Tuning a nanobody against an OmpA family protein

The target, a gammaproteobacterial OmpA family protein or one domain of it: LKTEGQGQLSAIAGKLLSPPNIGKIIIAGHADQLGDPQSNMQVSKQRAQTIKTYLVGKGVPAELVDAVGEGSEKPLVKCDMQQPRAQLIQCLEPNRRVEIEVRALN

The starting binder, a nanobody: EVQLVESGGGLVQPGGSLRLSCTASGMIFNVISMGWYRQAPGNQRELAATISSGGILNYADSVKGRFTISRDKNTVYLQMNSLKPEDTAVYYCHLSLRESPWIRFRYWGQGTQVTVSS

This is the structural model for those sequences.
Amino acid sequence: LKTEGQGQLSAIAGKLLSPPNIGKIIIAGHADQLGDPQSNMQVSKQRAQTIKTYLVGKGVPAELVDAVGEGSEKPLVKCDMQQPRAQLIQCLEPNRRVEIEVRALN
Amino acid sequence: EVQLVESGGGLVQPGGSLRLSCTASGMIFNVISMGWYRQAPGNQRELAATISSGGILNYADSVKGRFTISRDKNTVYLQMNSLKPEDTAVYYCHLSLRESPWIRFRYWGQGTQVTVSS
Repeated sequence: LKTEGQGQLSAIAGKLLSPPNIGKIIIAGHADQLGDPQSNMQVSKQRAQTIKTYLVGKGVPAELVDAVGEGSEKPLVKCDMQQPRAQLIQCLEPNRRVEIEVRALN
Repeated sequence: EVQLVESGGGLVQPGGSLRLSCTASGMIFNVISMGWYRQAPGNQRELAATISSGGILNYADSVKGRFTISRDKNTVYLQMNSLKPEDTAVYYCHLSLRESPWIRFRYWGQGTQVTVSS
């Protein structure tokens, strides 16, 4: 993890350690559509797992946290795949992300 | 800590009205959207209505003209008029936050039951 990424994750861990009412945390990694689907699935899962490992290491209870990879299966934006590559890379950039889903206790 | 507190559900006859509210509390920064999703038995959770930080409204086709979403700071309201039995579902408050360029948080409430029966 880059130093800036560690600072962001440390702040995120602080948010997650305080709540008395969190029932579940799901960390979902996402890739863009560039590259093959199996590689995208592996990278997205690894990204989610790396974040989980960091947050658990900061004290977030491991039993509350699941890490999953979504590969490129759930894009935020859909882009014209025939546009020039530089423009396509920029259009697809929002799909490269991590979503942290927090569910309240039932 | 971010918490979502929902209220306003209940039992109502067809043609009736309900107003749902949801207040988000805690450290809330960089809101992308707030709103409501619903889930009927046997169905997947589906969007009912959302409002973005820029004020863009998004409604499911099945509720347009009958439901109105509005927001006052960290509280979102869903006015549901002309309710039909098909609107019966658990309604979940949803909050989406941008934490960084590549990390988003999605929060869900516990849900509030809306039942429309004759």

The site comprised a target strand running through V98, I100 and V102, and a neighboring helix bearing I12 and K15. The binder's CDR3 paired with that strand through backbone hydrogen bonds. Binder residues I103 and F105 lay against target I12 and I100, while binder E99 formed a salt bridge with target K15.

All structures and binding effects here were predicted by computation, not measured. Numbering runs sequentially along each chain, without an antibody scheme. Every substitution was in the binder, and each candidate was built from and compared with the working design, the best so far.

1. F105->M in CDR3 was computed to be favorable. Methionine kept the ring's contacts with target I12 and I100 but gave up V102, while binder W102 and W108 gained hydrogen bonds to target Q8 and A104. A flexible side chain may have let the chains settle together better. This became the working design.

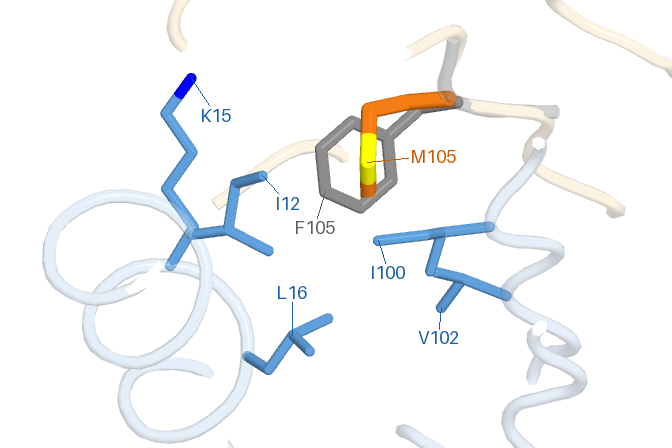
F105->M near target I12, I100 and V102, with the old side chain gray, the new one orange and target residues blue. Each close-up shows one of several predicted models, with close polar atoms joined by dashes; the description keeps to bonds found in a majority of the models.

2. For E99->D/W102->D/R106->S, all in CDR3, the predicted effect was strongly negative. No reliable binding arrangement emerged. The original residues had supplied salt bridges to target K15, E99 and E101 and nonpolar contact with I51 and V98, so several losses may have compounded.

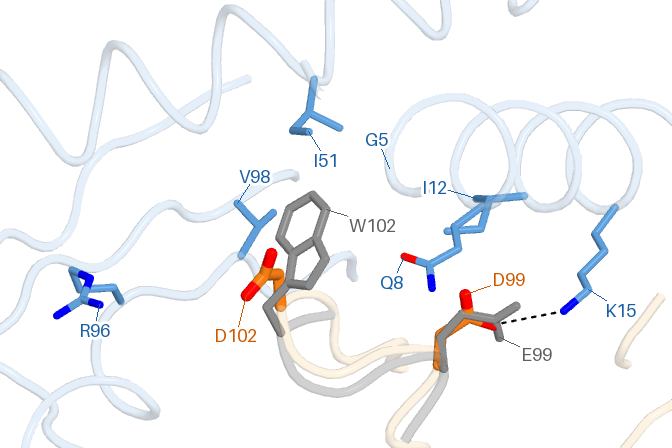
W102->D and E99->D near target Q8, K15 and V98.

3. S100->G/W102->Y/R104->K, also in CDR3, was expected to hurt binding. Tyrosine hydrogen-bonded to target E93 instead of Q8 and left I51. Lysine preserved the salt bridge to target E99 but lost L76, and glycine, like serine, only grazed Q8. Reduced nonpolar contact was a possible cause.

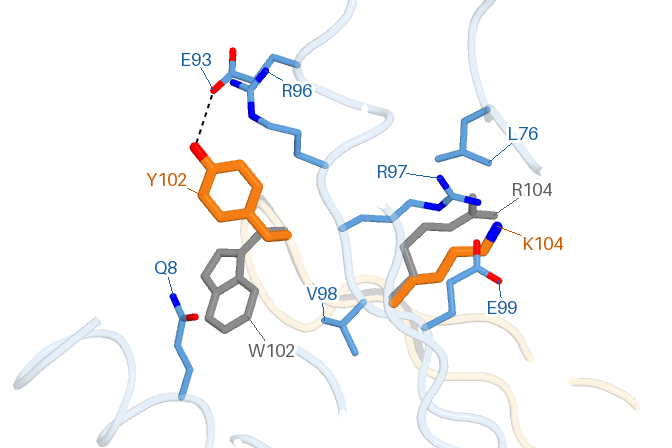
R104->K and W102->Y near target L76, E93 and E99.

4. With R104->L/Y107->Q in CDR3, the modelled interaction got much weaker. Leucine retained the backbone bonds but could not form arginine's salt bridge to target E99. Glutamine scarcely reached target V102, and binder W108 lost its backbone bonds to V102 and A104, suggesting that this end of the pairing had loosened.

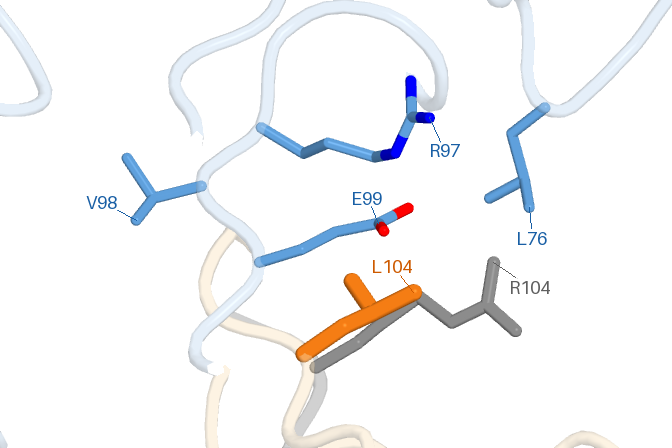
R104->L near target L76, R97 and E99.

5. E99->Y/W102->S was expected to reduce affinity. Tyrosine rested against target Q8 and I12, with no charge to pair with K15. Serine kept the backbone bond to target V98 but none of tryptophan's side-chain contacts. Either loss could have mattered.

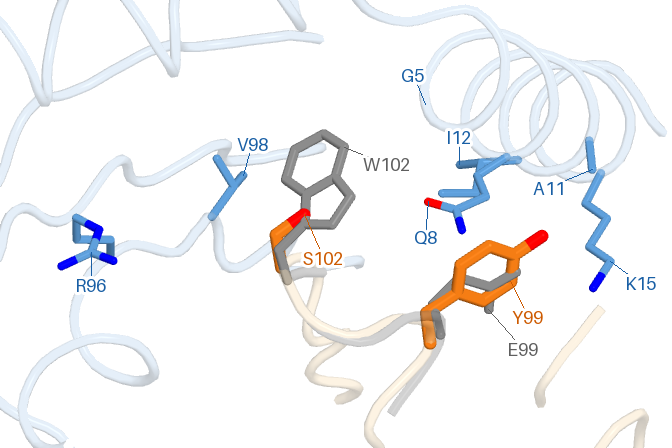
W102->S and E99->Y near target Q8, I12 and K15.

6. W102->T/R106->Y/Y107->W was expected to enhance affinity. Binder W107 extended beyond target V102 to K15 and L16, plausibly covering more nonpolar surface. Y106 traded salt bridges for a hydrogen bond to target E99, and T102 kept just the backbone bond to V98, so the bulky W102 was evidently dispensable here. All three substitutions were carried forward, their separate contributions unresolved.

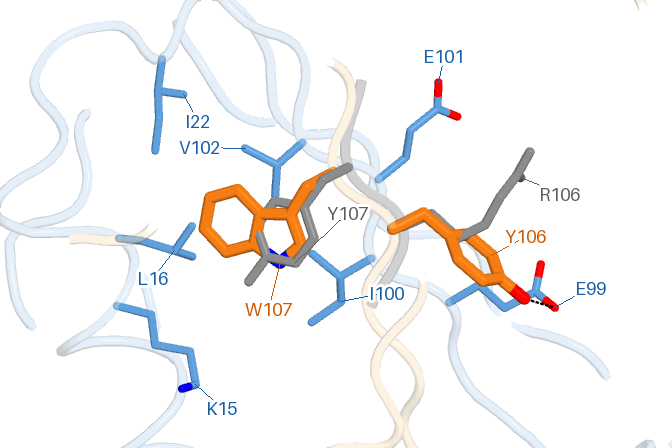
R106->Y and Y107->W near target K15, L16, E99 and V102.

7. T102->I/M105->E/Y106->F was computed to be highly unfavorable. Glutamate gained a salt bridge to target K15 but lost methionine's contacts with L16 and I100; a charge probably suited that hydrophobic patch poorly. Phenylalanine also lacked the hydroxyl that had bonded to target E99, while isoleucine preserved the backbone bond to V98.

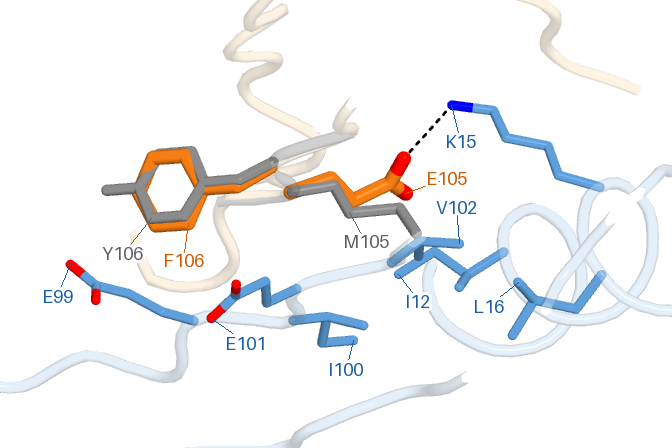
Y106->F and M105->E near target K15, L16, E99 and I100.

8. The predicted effect of S100->H/Y106->R/W107->V was negative. Histidine stayed against target Q8, and arginine formed a salt bridge with E101. The small valine reached only target V102, and binder M105 slipped off I12 and L16, so poorer coverage of the helix may have been responsible.

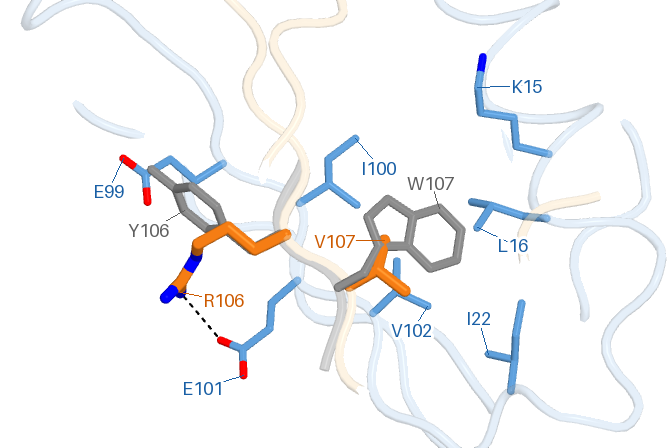
Y106->R and W107->V near target K15, L16, E101 and V102.

9. I32->L in CDR1 left predicted affinity essentially unchanged. Neither residue made lasting contact with the target, consistent with a conservative swap away from the interface. The working design kept isoleucine.

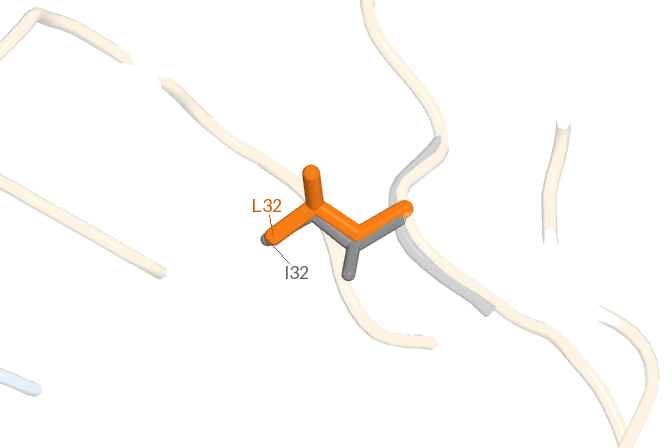
I32->L, with no target residue close enough to draw.

10. Y106->R alone was computed to be roughly neutral. Arginine lost the side-chain contacts with target E99 but maintained the backbone bonds to I100 and V102, which perhaps mattered more. This pointed to S100->H or W107->V as the likelier liability in candidate 8. Tyrosine stayed.

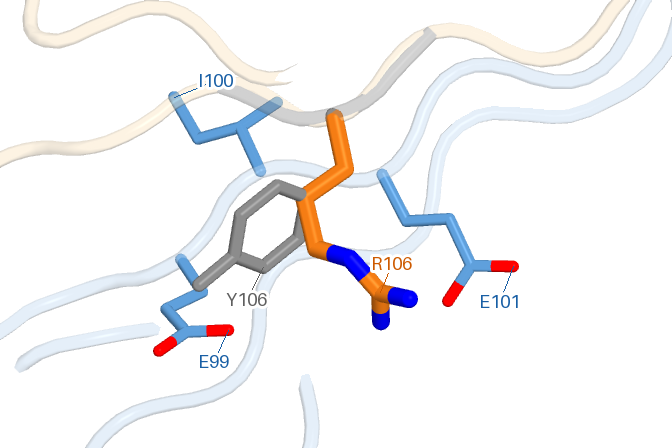
Y106->R near target E99, I100 and E101.

11. The modelled interaction weakened with I103->Y in CDR3. Tyrosine kept target I12 and added Q8, L9, I51 and V98, but lost I100. Touching more residues did not mean fitting better: a compact aliphatic side chain seemed to suit the space between helix and strand.

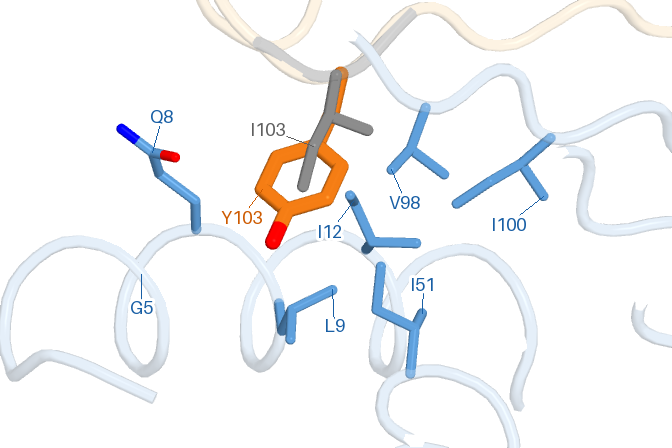
I103->Y near target L9, I12, I51 and I100.

12. S100->Q/I103->W was expected to hurt binding severely. The complex could not be modelled with confidence, leaving the new contacts unknown. Tryptophan may have crowded the space isoleucine had filled beside target I12 and I100, although glutamine could also have contributed.

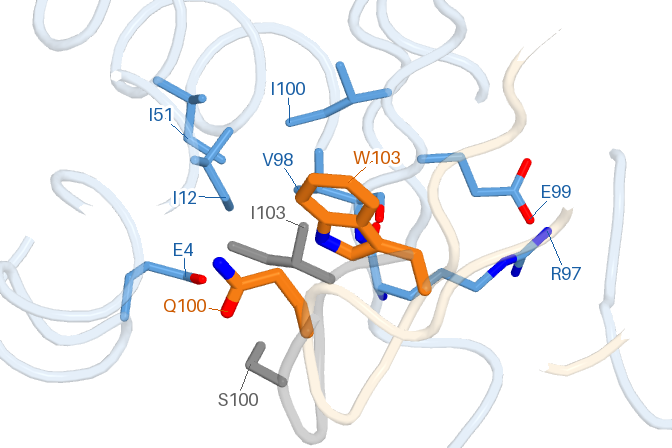
I103->W and S100->Q laid onto the working design's pose, near target I12, I51 and I100.

13. S53->G/T102->G/W107->Y was computed to be unfavorable. Binder position 53, in CDR2, remained clear of the target, and G102 still bonded to the V98 backbone. Tyrosine held target V102 but not K15 or L16, again suggesting that tryptophan's reach mattered, though the glycines may also have added unwanted flexibility.

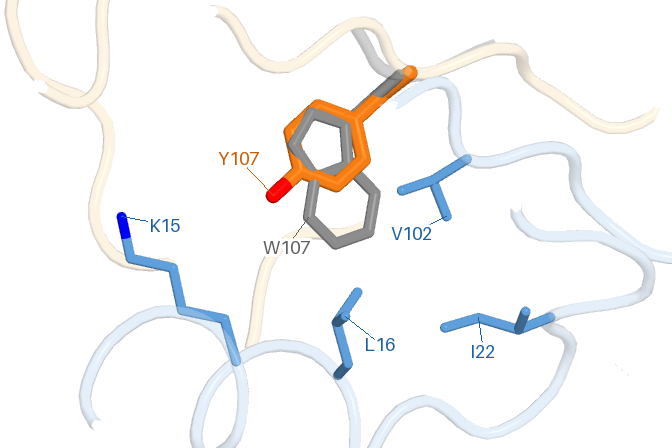
W107->Y near target K15, L16 and V102.

14. For S100->I, the predicted effect was negative. Both side chains lay against target Q8, so the contacts did not explain the difference.

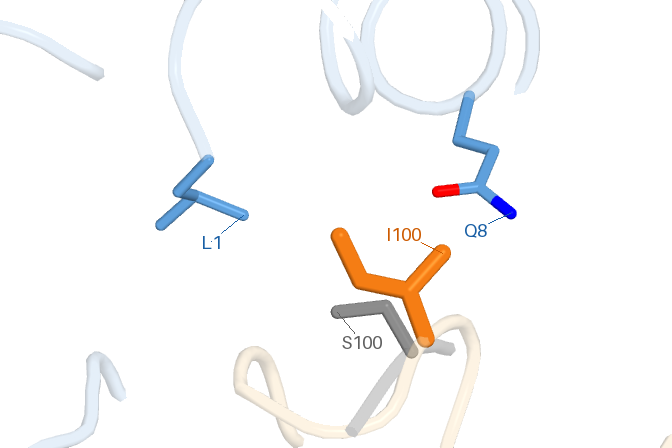
S100->I near target L1 and Q8.

15. L97->M/Y106->H, both in CDR3, was expected to help binding. Histidine preserved the backbone pairing and the hydrogen bond to target E99 while adding contact with E101; its polar ring may have suited these acidic neighbors. Methionine brushed target K15, which leucine had not, and binder M27 in CDR1 also settled against K15. Neither substitution could be credited alone, and both entered the working design.

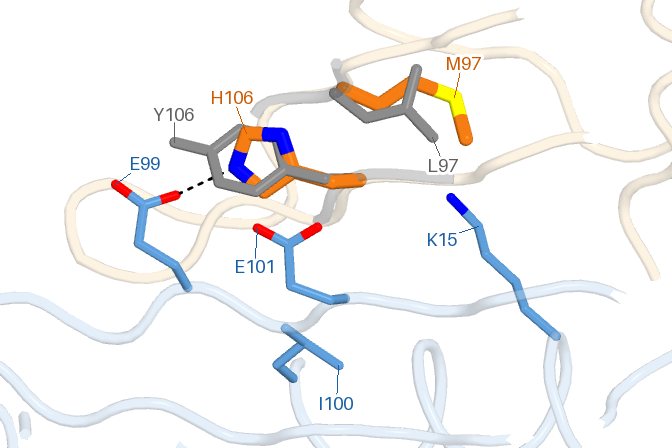
Y106->H and L97->M near target K15, E99 and E101.

16. T102->D/H106->R/W107->Y was expected to reduce affinity sharply. Arginine formed salt bridges with target E99 and E101, but tyrosine lost K15 and L16, and binder M105 also left L16. Aspartate kept the backbone bond while bringing a charge beside hydrophobic target V98. The new salt bridges apparently could not offset the other changes.

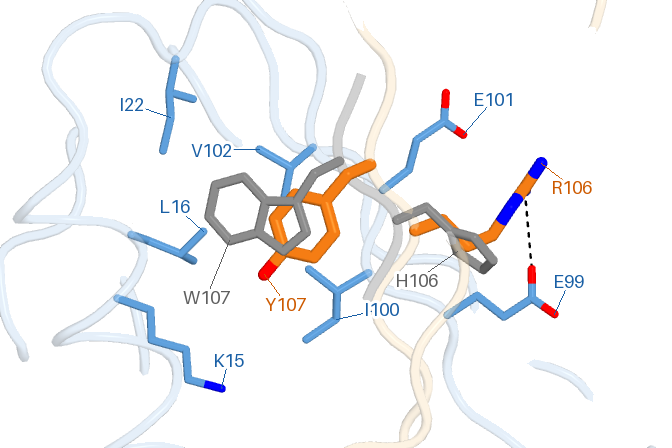
H106->R and W107->Y near target K15, L16, E99 and E101.

17. E99->S/T102->Q made the modelled interaction far weaker. Glutamine retained the backbone bond to target V98, but serine gave up I12 and the K15 salt bridge for a backbone hydrogen bond with Q8. Binder I103, M105 and W107 all lost helix contacts too, suggesting that the glutamate had helped hold the loop there.

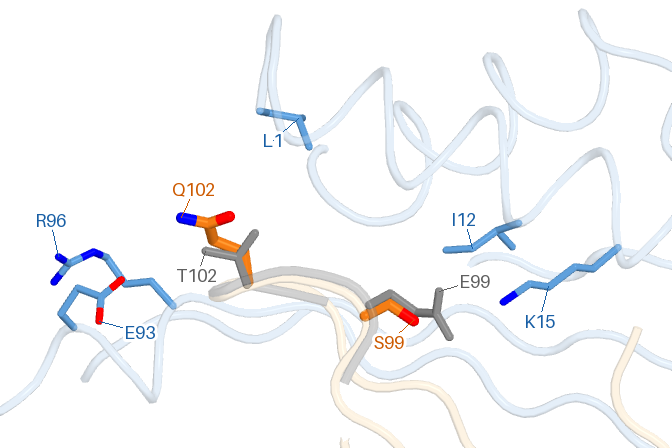
T102->Q and E99->S near target I12, K15 and R96.

The best design overall was candidate 15, which carried L97->M/W102->T/F105->M/R106->H/Y107->W. It had a confidently modelled interface and was predicted to bind far better than the start.

Its sequence: EVQLVESGGGLVQPGGSLRLSCTASGMIFNVISMGWYRQAPGNQRELAATISSGGILNYADSVKGRFTISRDKNTVYLQMNSLKPEDTAVYYCHLSMRESPTIRMHWWGQGTQVTVSS

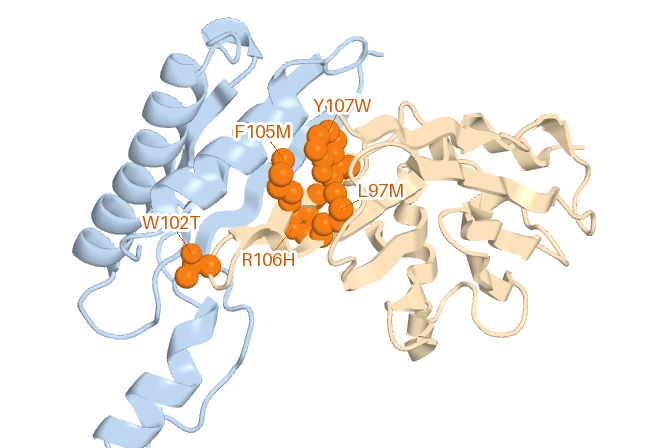
The final complex, with the target pale blue, the binder pale orange and side chains differing from the start as orange spheres.

The predictions favored a binder that paired its backbone, at positions 102, 104, 106 and 108, with target V98, I100 and V102 while covering the adjacent helix. Facing target I12, L16 and I100, they favored compact hydrophobic I103 and flexible M105, with a large tryptophan at 107 spanning target K15, L16 and V102. They also favored keeping binder E99 opposite target K15, R104 beside target L76 and E99, and serine at 100 near target Q8. Binder position 106, facing target E99 and E101, accepted tyrosine or arginine, and held histidine in the best design; threonine sufficed at 102.

The changes to avoid, by these predictions, were an aromatic ring at binder position 103 and isoleucine at 100. With less certainty, because they were only tested in combination, the same went for acids at 102 or 105, smaller residues at 107, and replacement of binder E99 or R104. New salt bridges did not rescue candidates that surrendered hydrophobic contact with the helix.